# Binding a strand edge on 4a-hydroxytetrahydrobiopterin dehydratase

This site on the alphaproteobacterial 4a-hydroxytetrahydrobiopterin dehydratase poses a mixed chemical problem. A binder must satisfy the backbone of an exposed strand while covering a neighboring helix where aromatic, small and polar side chains sit together. All structures and binding effects described here come from a prediction model, with nothing measured.

Target: MTQATECVPCSEGTGVLDQARIEEGLESLPGWEQRDNTIFKRYAFKGFAKATQMANLVAWHSDKMGHHADISFGWGYCEVVYTSHEAGGLTENDFLCAIRLEALLD

Starting 87-residue minibinder: MRITQLFNEDDDGFPEEKRRYAREMEAFLLRLAARMGGDIELIIIMDGHDPETGEPVRTTETINIEYDPETGEVRRTSTVTRERRPR

The predicted pose of the binder on its target:
Amino acid sequence: MTQATECVPCSEGTGVLDQARIEEGLESLPGWEQRDNTIFKRYAFKGFAKATQMANLVAWHSDKMGHHADISFGWGYCEVVYTSHEAGGLTENDFLCAIRLEALLD
Amino acid sequence: MRITQLFNEDDDGFPEEKRRYAREMEAFLLRLAARMGGDIELIIIMDGHDPETGEPVRTTETINIEYDPETGEVRRTSTVTRERRPR
């Protein structure tokens, strides 16, 4: 159960998690779900301004972590998607970023 | 990094406010790309209807914000597509 403290560079096929590890990671991330080789969460807000503020926060968080989310937002929502495109699947980086993002929002 | 902003013509809110937030998001992302030294793809999707035919349409502007590590400059390019909205 060693938790990584920073994201590490990925290469194709390196560090891709198996399904058991993915399910374990999701147990510590309420509201996050798996879709194919991604994990995601949709946050709800009133109106557009707060959704935009969330998107800005996630963009800054992505830069700080060195590992970037795909971000979608519109009226009343912001959806955050993590995957490791270079690795071709989910890695520990995706879970670390999601965990740290949730910590920022507490 | 990919950021997708979806506008729907039926959303509650003032059109001018939505346009302001779109411009502010782009300005922020231009500065972020320069600061992080990396590329950002901003996708702006507008779902609406063709005023002449009434058909549902989706307009997509893809803005590529590219950082040049040789010069430190950021370049903005964009493409616009229009298609029948996915069902």

The binder's first strand pairs with target Ile71 and Phe73, and its helix lies along the target's surface from Phe48 to Asp63. Throughout, residues numbered up to 36 are the binder's, and those from 48 onward are the target's.

## 1. F7Y and E17Y

Binder Phe7 rests against target Phe48, while Glu17, on the helix, has no steady partner. The modeled complex suggests that the two swaps tighten binding, and both carry forward.

Tyr7 stays on Phe48, and Tyr17 reaches both Phe48 and Trp75. That added aromatic packing is the likelier cause, though neither swap is tested alone.

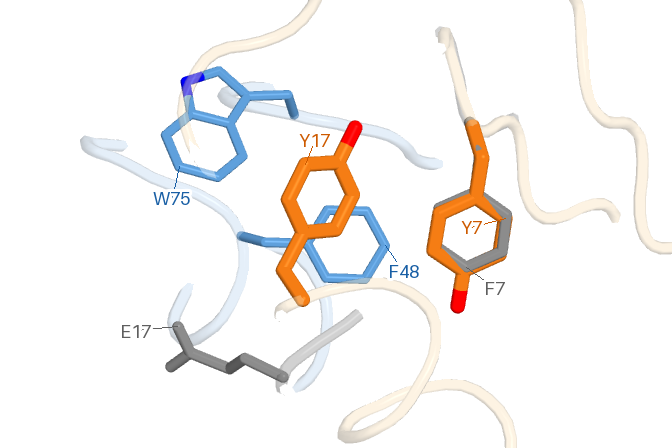
F7Y and E17Y near target Phe48 and Trp75, with old side chains gray, new ones orange and target residues blue. Dashes in these pictures mark polar contacts in a single prediction; only those that persist from model to model count as bonds in the text.

## 2. D12P and F28N

Loop residue Asp12 grazes target Trp75, and helix residue Phe28 lies against Asn56. This variant's predicted binding is stronger than that of the running best, which it replaces.

Pro12 settles against Trp75, Asn28 hydrogen-bonds to Asn56, and binder Met25 picks up Ala55. Proline may stiffen the loop, and an amide may suit Asn56 better than a phenyl ring does, but their shares cannot be separated.

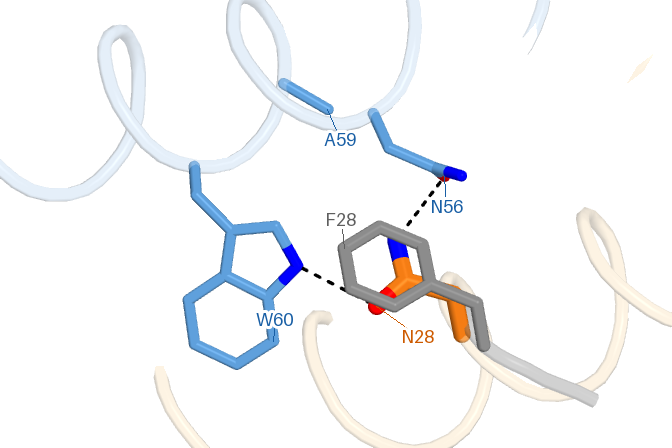
F28N beside target Asn56, Ala59 and Trp60.

## 3. R2Y

Arg2 pairs through its backbone with target Ile71. The computed consequence of R2Y is weakened binding, so arginine stays.

Tyr2 keeps the pairing and leans on Asp70, while Met25 loses Ala55. A positive charge may be preferable near that carboxylate, although no salt bridge is seen.

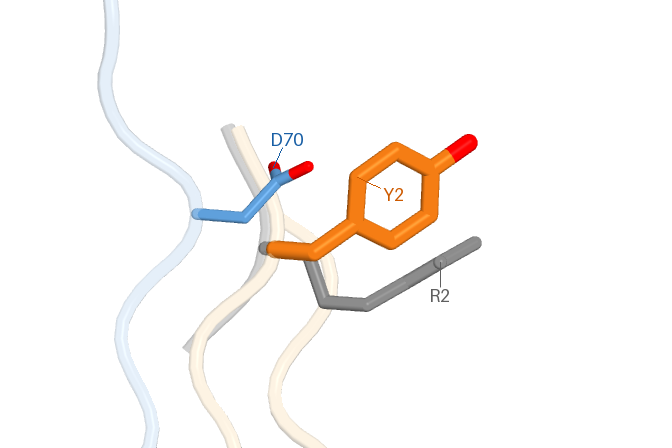
R2Y beside target Asp70.

## 4. M1I and P12E

Met1 touches target Ala59 and His68, and Pro12 sits on Trp75. Predicted affinity is far lower than for the running best, and both swaps are dropped.

Ile1 retains only His68, Glu12 hardly reaches Trp75, and Met25 loses Ala55. Thinner packing at both ends of the interface probably contributes.

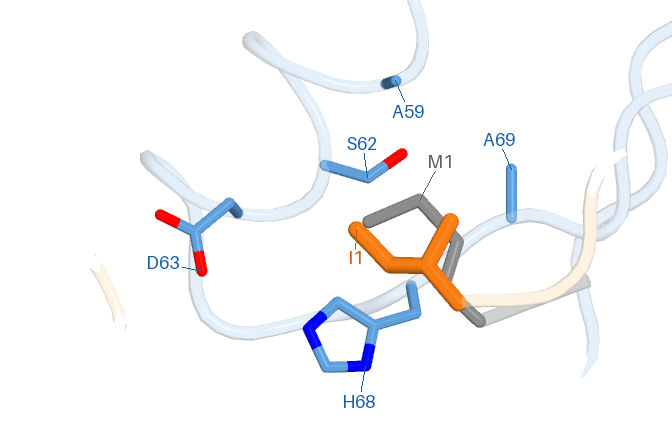
M1I among target Ala59, Ser62, Asp63, His68 and Ala69.

## 5. M1L and L32F

Met1 meets target Ala59 and His68, while Leu32, on the helix, spans Ala59, Trp60 and Asp63. The model suggests that this pair loosens binding, so the running best stands.

Leu1 holds only His68, and Phe32 just brushes Trp60. Binder Gln5 gains Phe48, but Tyr21 loses Thr52. Neither new side chain covers Ala59, which may explain the cost.

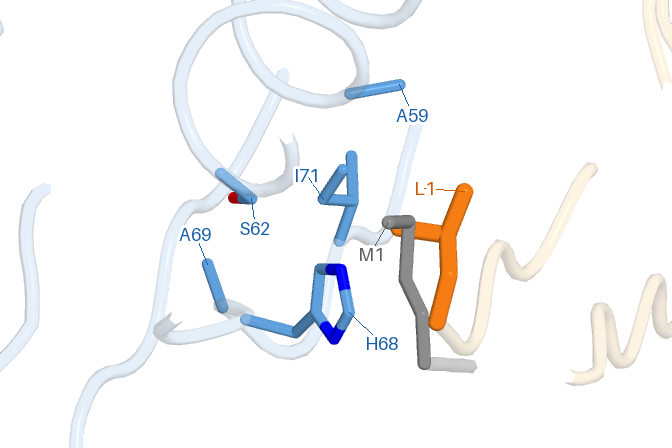
M1L among target Ala59, Ser62, His68, Ala69 and Ile71.

## 6. Y7W and L32D

Tyr7 lies on target Phe48, and Leu32 on Ala59, Trp60 and Asp63. Modeled binding is on par with that of the running best, and neither swap is kept.

Trp7 still meets Phe48, Asp32 has no steady contact, and binder Tyr21 and Arg35 leave Thr52 and Trp60, respectively. A new hydrogen bond from the Pro12 backbone to Trp75 may compensate, or Leu32 may matter less than its contacts imply.

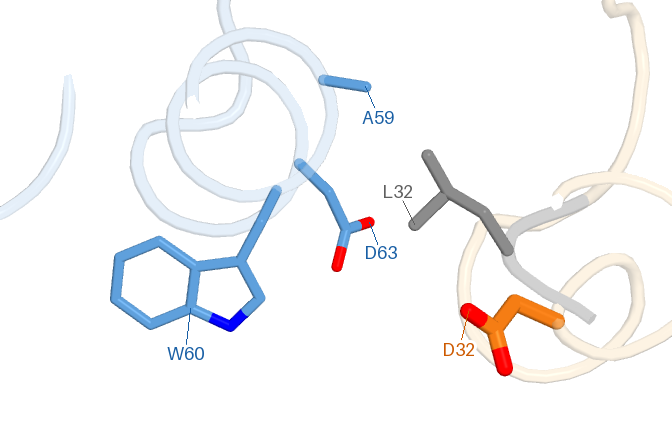
L32D facing target Ala59, Trp60 and Asp63.

## 7. Q5D

Gln5, in the pairing strand, rests against target Phe73. The predicted consequence of Q5D is greatly weakened binding, and glutamine stays.

The variant cannot be placed reliably on the target, so there are no new contacts to read. A short, charged side chain would probably be costly to bury against this aromatic surface, and aspartate also favors strands poorly.

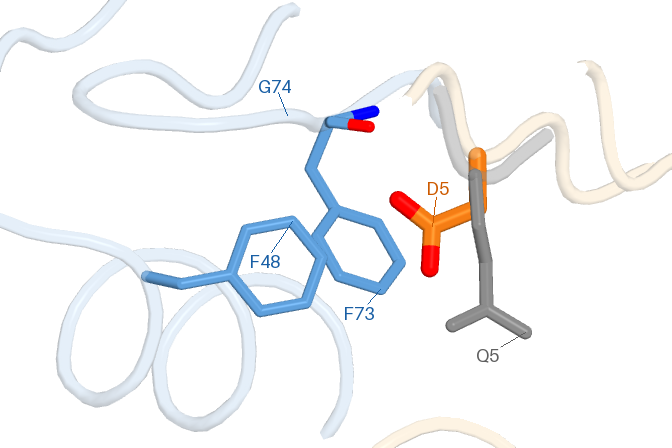
Q5D laid onto the earlier design's pose, near target Phe48, Phe73 and Gly74.

## 8. L6N

Leu6 engages the target only through a backbone hydrogen bond with Phe73. Computed affinity is higher with L6N, which becomes the running best.

Asn6 keeps that bond and adds others to Ser72, Tyr77 and the Phe73 backbone. With two target hydroxyls nearby, this face of the strand seems to suit a polar side chain.

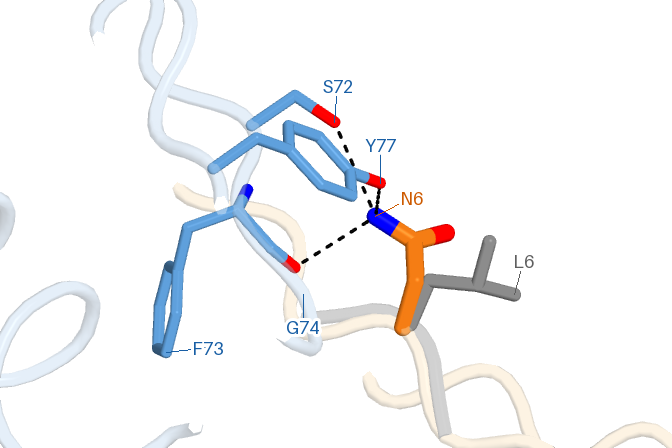
L6N beside target Ser72, Phe73, Gly74 and Tyr77.

## 9. Q5I and L32M

Gln5 contacts target Phe73, and Leu32 covers Ala59, Trp60 and Asp63. The modeled complex suggests essentially unchanged binding, and the pair is set aside.

Ile5 touches both Phe48 and Phe73, whereas Met32 keeps only Ala59. Asn28 loses its packing against Asn56, and Arg35 leaves Trp60. A gain on the strand may offset losses along the helix.

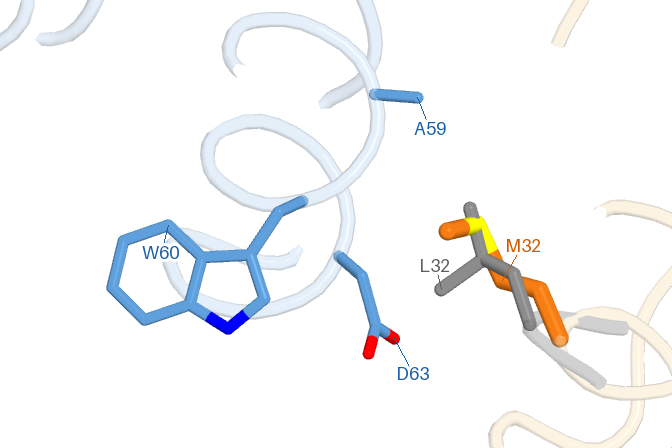
L32M facing target Ala59, Trp60 and Asp63.

## 10. I3P and R35M

Ile3 nestles against target Ile71 and Phe73, and Arg35, late in the helix, lies on Trp60. Binding is predicted to be far weaker than that of the running best, so both are dropped.

No dependable arrangement of the complex emerges. Proline lacks an amide hydrogen and likely distorts the pairing strand, though R35M may contribute too.

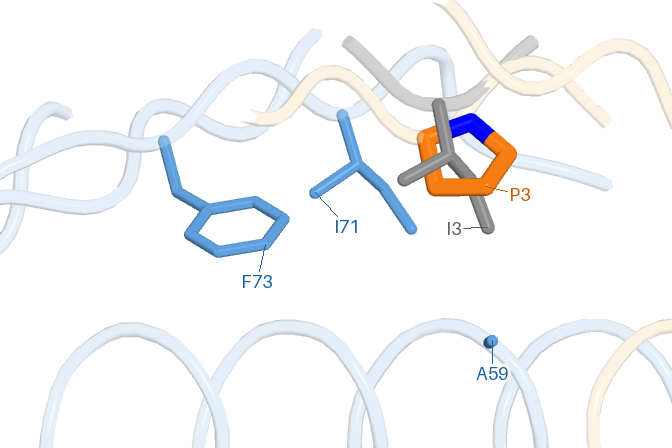
I3P laid onto the earlier design's pose, near target Ala59, Ile71 and Phe73.

## 11. N28M

Asn28 both touches and hydrogen-bonds to target Asn56. The expected consequence of N28M is preserved binding, and asparagine remains.

Met28 contacts Asn56 without the hydrogen bond, while Met25 loses its contact there. The bond therefore looks dispensable when another side chain fills the space.

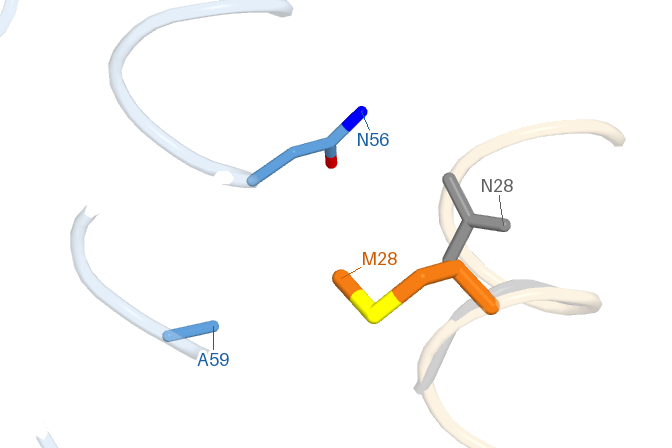
N28M beside target Asn56 and Ala59.

## 12. I3F and L32E

Ile3 sits on target Ile71 and Phe73, and Leu32 on Ala59, Trp60 and Asp63. Predicted affinity is lower than for the running best, which stands.

Phe3 keeps Ile71 but trades Phe73 for Ala55 and Ala59. Glu32 brings its negative charge near Asp63, and Asn28 and Arg35 lose their packing. Repulsion is plausible, since glutamate reaches farther than the aspartate of trial 6, but the bulkier Phe3 could equally be responsible.

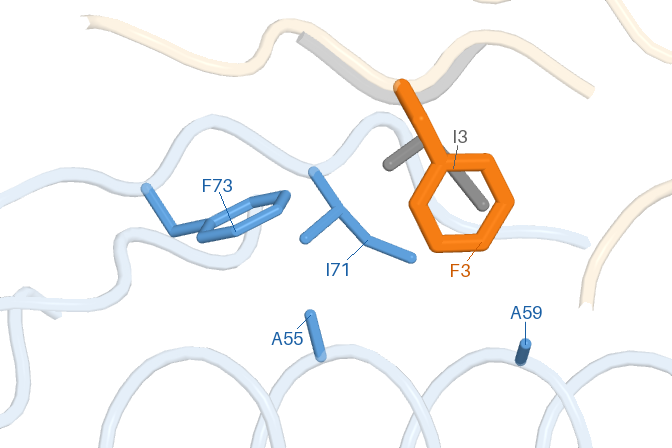
I3F among target Ala55, Ala59, Ile71 and Phe73.

## 13. M1V and Y17I

Met1 now touches target Ala59, Ser62 and His68, while Tyr17 bridges Phe48 and Trp75. Computed binding is level with that of the running best, and neither swap advances.

Ile17 keeps both aromatic partners, but Val1 only skims Ala59, His68, Ala69 and Ile71, and Asn28 leaves Asn56. An extra backbone hydrogen bond between binder Arg2 and Ala69 may make up the difference.

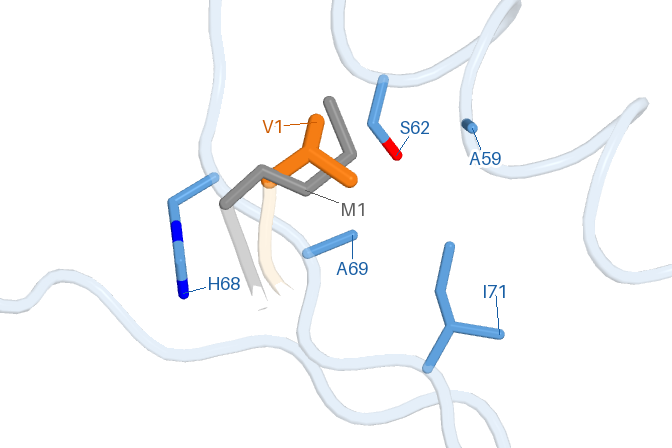
M1V among target Ala59, Ser62, His68, Ala69 and Ile71.

## 14. N6R and Y7F

Asn6 hydrogen-bonds to target Ser72, Tyr77 and the Phe73 backbone, and Tyr7 rests on Phe48. The model suggests that these swaps tighten binding, and both carry forward.

Arg6 retains only the backbone pairing, and Phe7 stays on Phe48. Gln5 gains Phe48, while Tyr21 loses Thr52. These contacts do not explain the improvement.

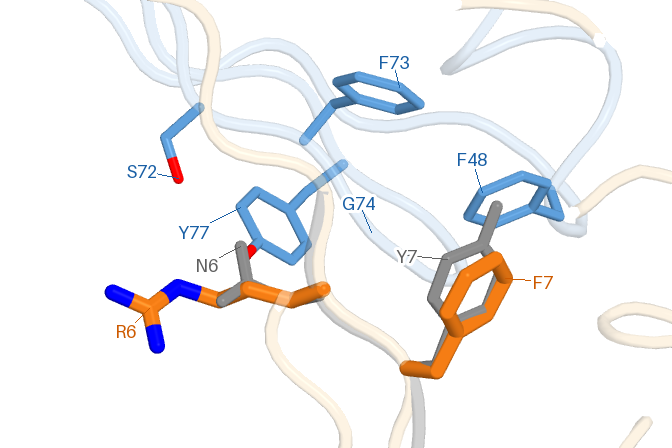
N6R and Y7F near target Phe48, Ser72, Phe73, Gly74 and Tyr77.

## 15. I3V and Y17R

Ile3 contacts target Ile71 and Phe73, and Tyr17 spans Phe48 and Trp75. Modeled binding is weaker than that of the running best, so neither is kept.

Val3 retains both partners, but Arg17 holds only Trp75, and Met1 loses Ser62. Less cover on Phe48 is a plausible cause, though valine's smaller volume may also count.

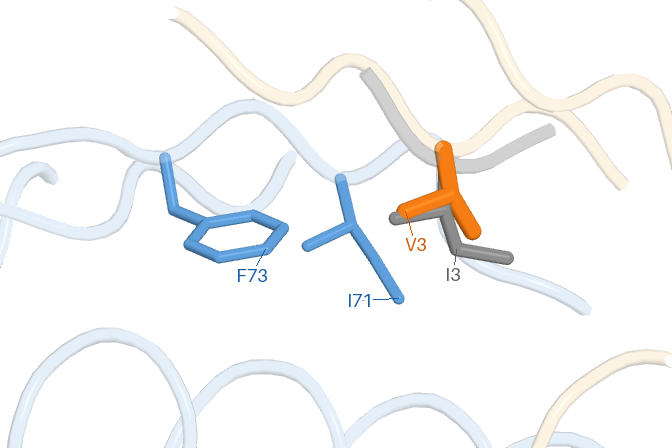
I3V against target Ile71 and Phe73.

## 16. R2P and Q5D

Arg2 pairs with the backbone of target Ile71, and Gln5 touches Phe48 and Phe73. Predicted affinity is far lower than for the running best, and the pair is discarded.

The model finds no trustworthy binding mode. Q5D alone has a similar effect in trial 7, so any further harm from proline cannot be judged.

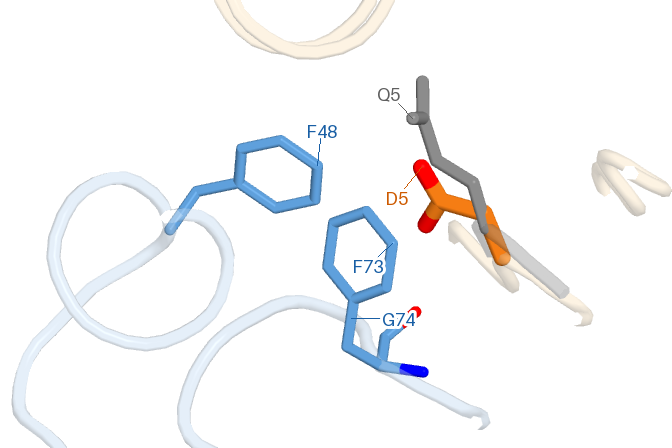
Q5D laid onto the earlier design's pose, beside target Phe48, Phe73 and Gly74.

## What this target wants

The best design overall comes from trial 14 and is predicted to bind far more strongly than the start, with a confidently modeled interface. It carries L6R, D12P, E17Y and F28N, with position 7 back at phenylalanine.

Final sequence: MRITQRFNEDDPGFPEYKRRYAREMEANLLRLAARMGGDIELIIIMDGHDPETGEPVRTTETINIEYDPETGEVRRTSTVTRERRPR

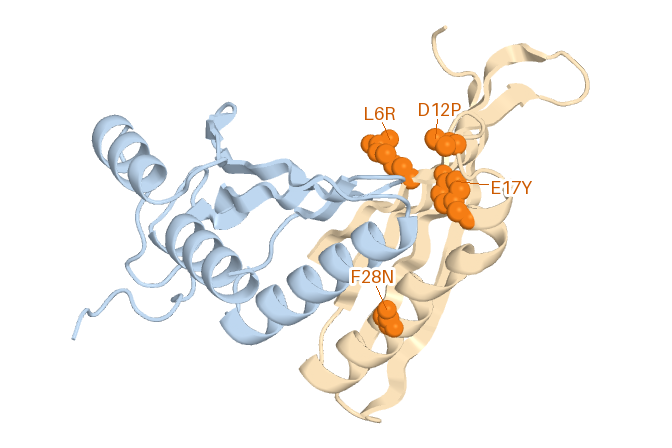
The final complex, with the target pale blue, the binder pale orange and side chains that differ from the start as orange spheres.

The predictions favor a regular binder strand whose positions 2, 4 and 6 pair with target Ile71 and Phe73. Along it, they prefer methionine at 1, arginine over tyrosine at 2, isoleucine at 3, an uncharged glutamine or isoleucine at 5, and a polar residue at 6.

Around target Phe48 and Trp75, the favored designs offer nonpolar surface: an aromatic at 7, proline at 12, and tyrosine or perhaps isoleucine at 17. Binder Tyr21, Met25, Leu32 and Arg35 cover the target's helix, with some latitude at 32, and either asparagine or methionine serves at 28.

The clearest thing to avoid is aspartate at 5. Proline within the strand, phenylalanine at 3 or 32, glutamate at 12 or 32, and arginine at 17 also look unfavorable in the predictions, though each is seen only alongside another swap.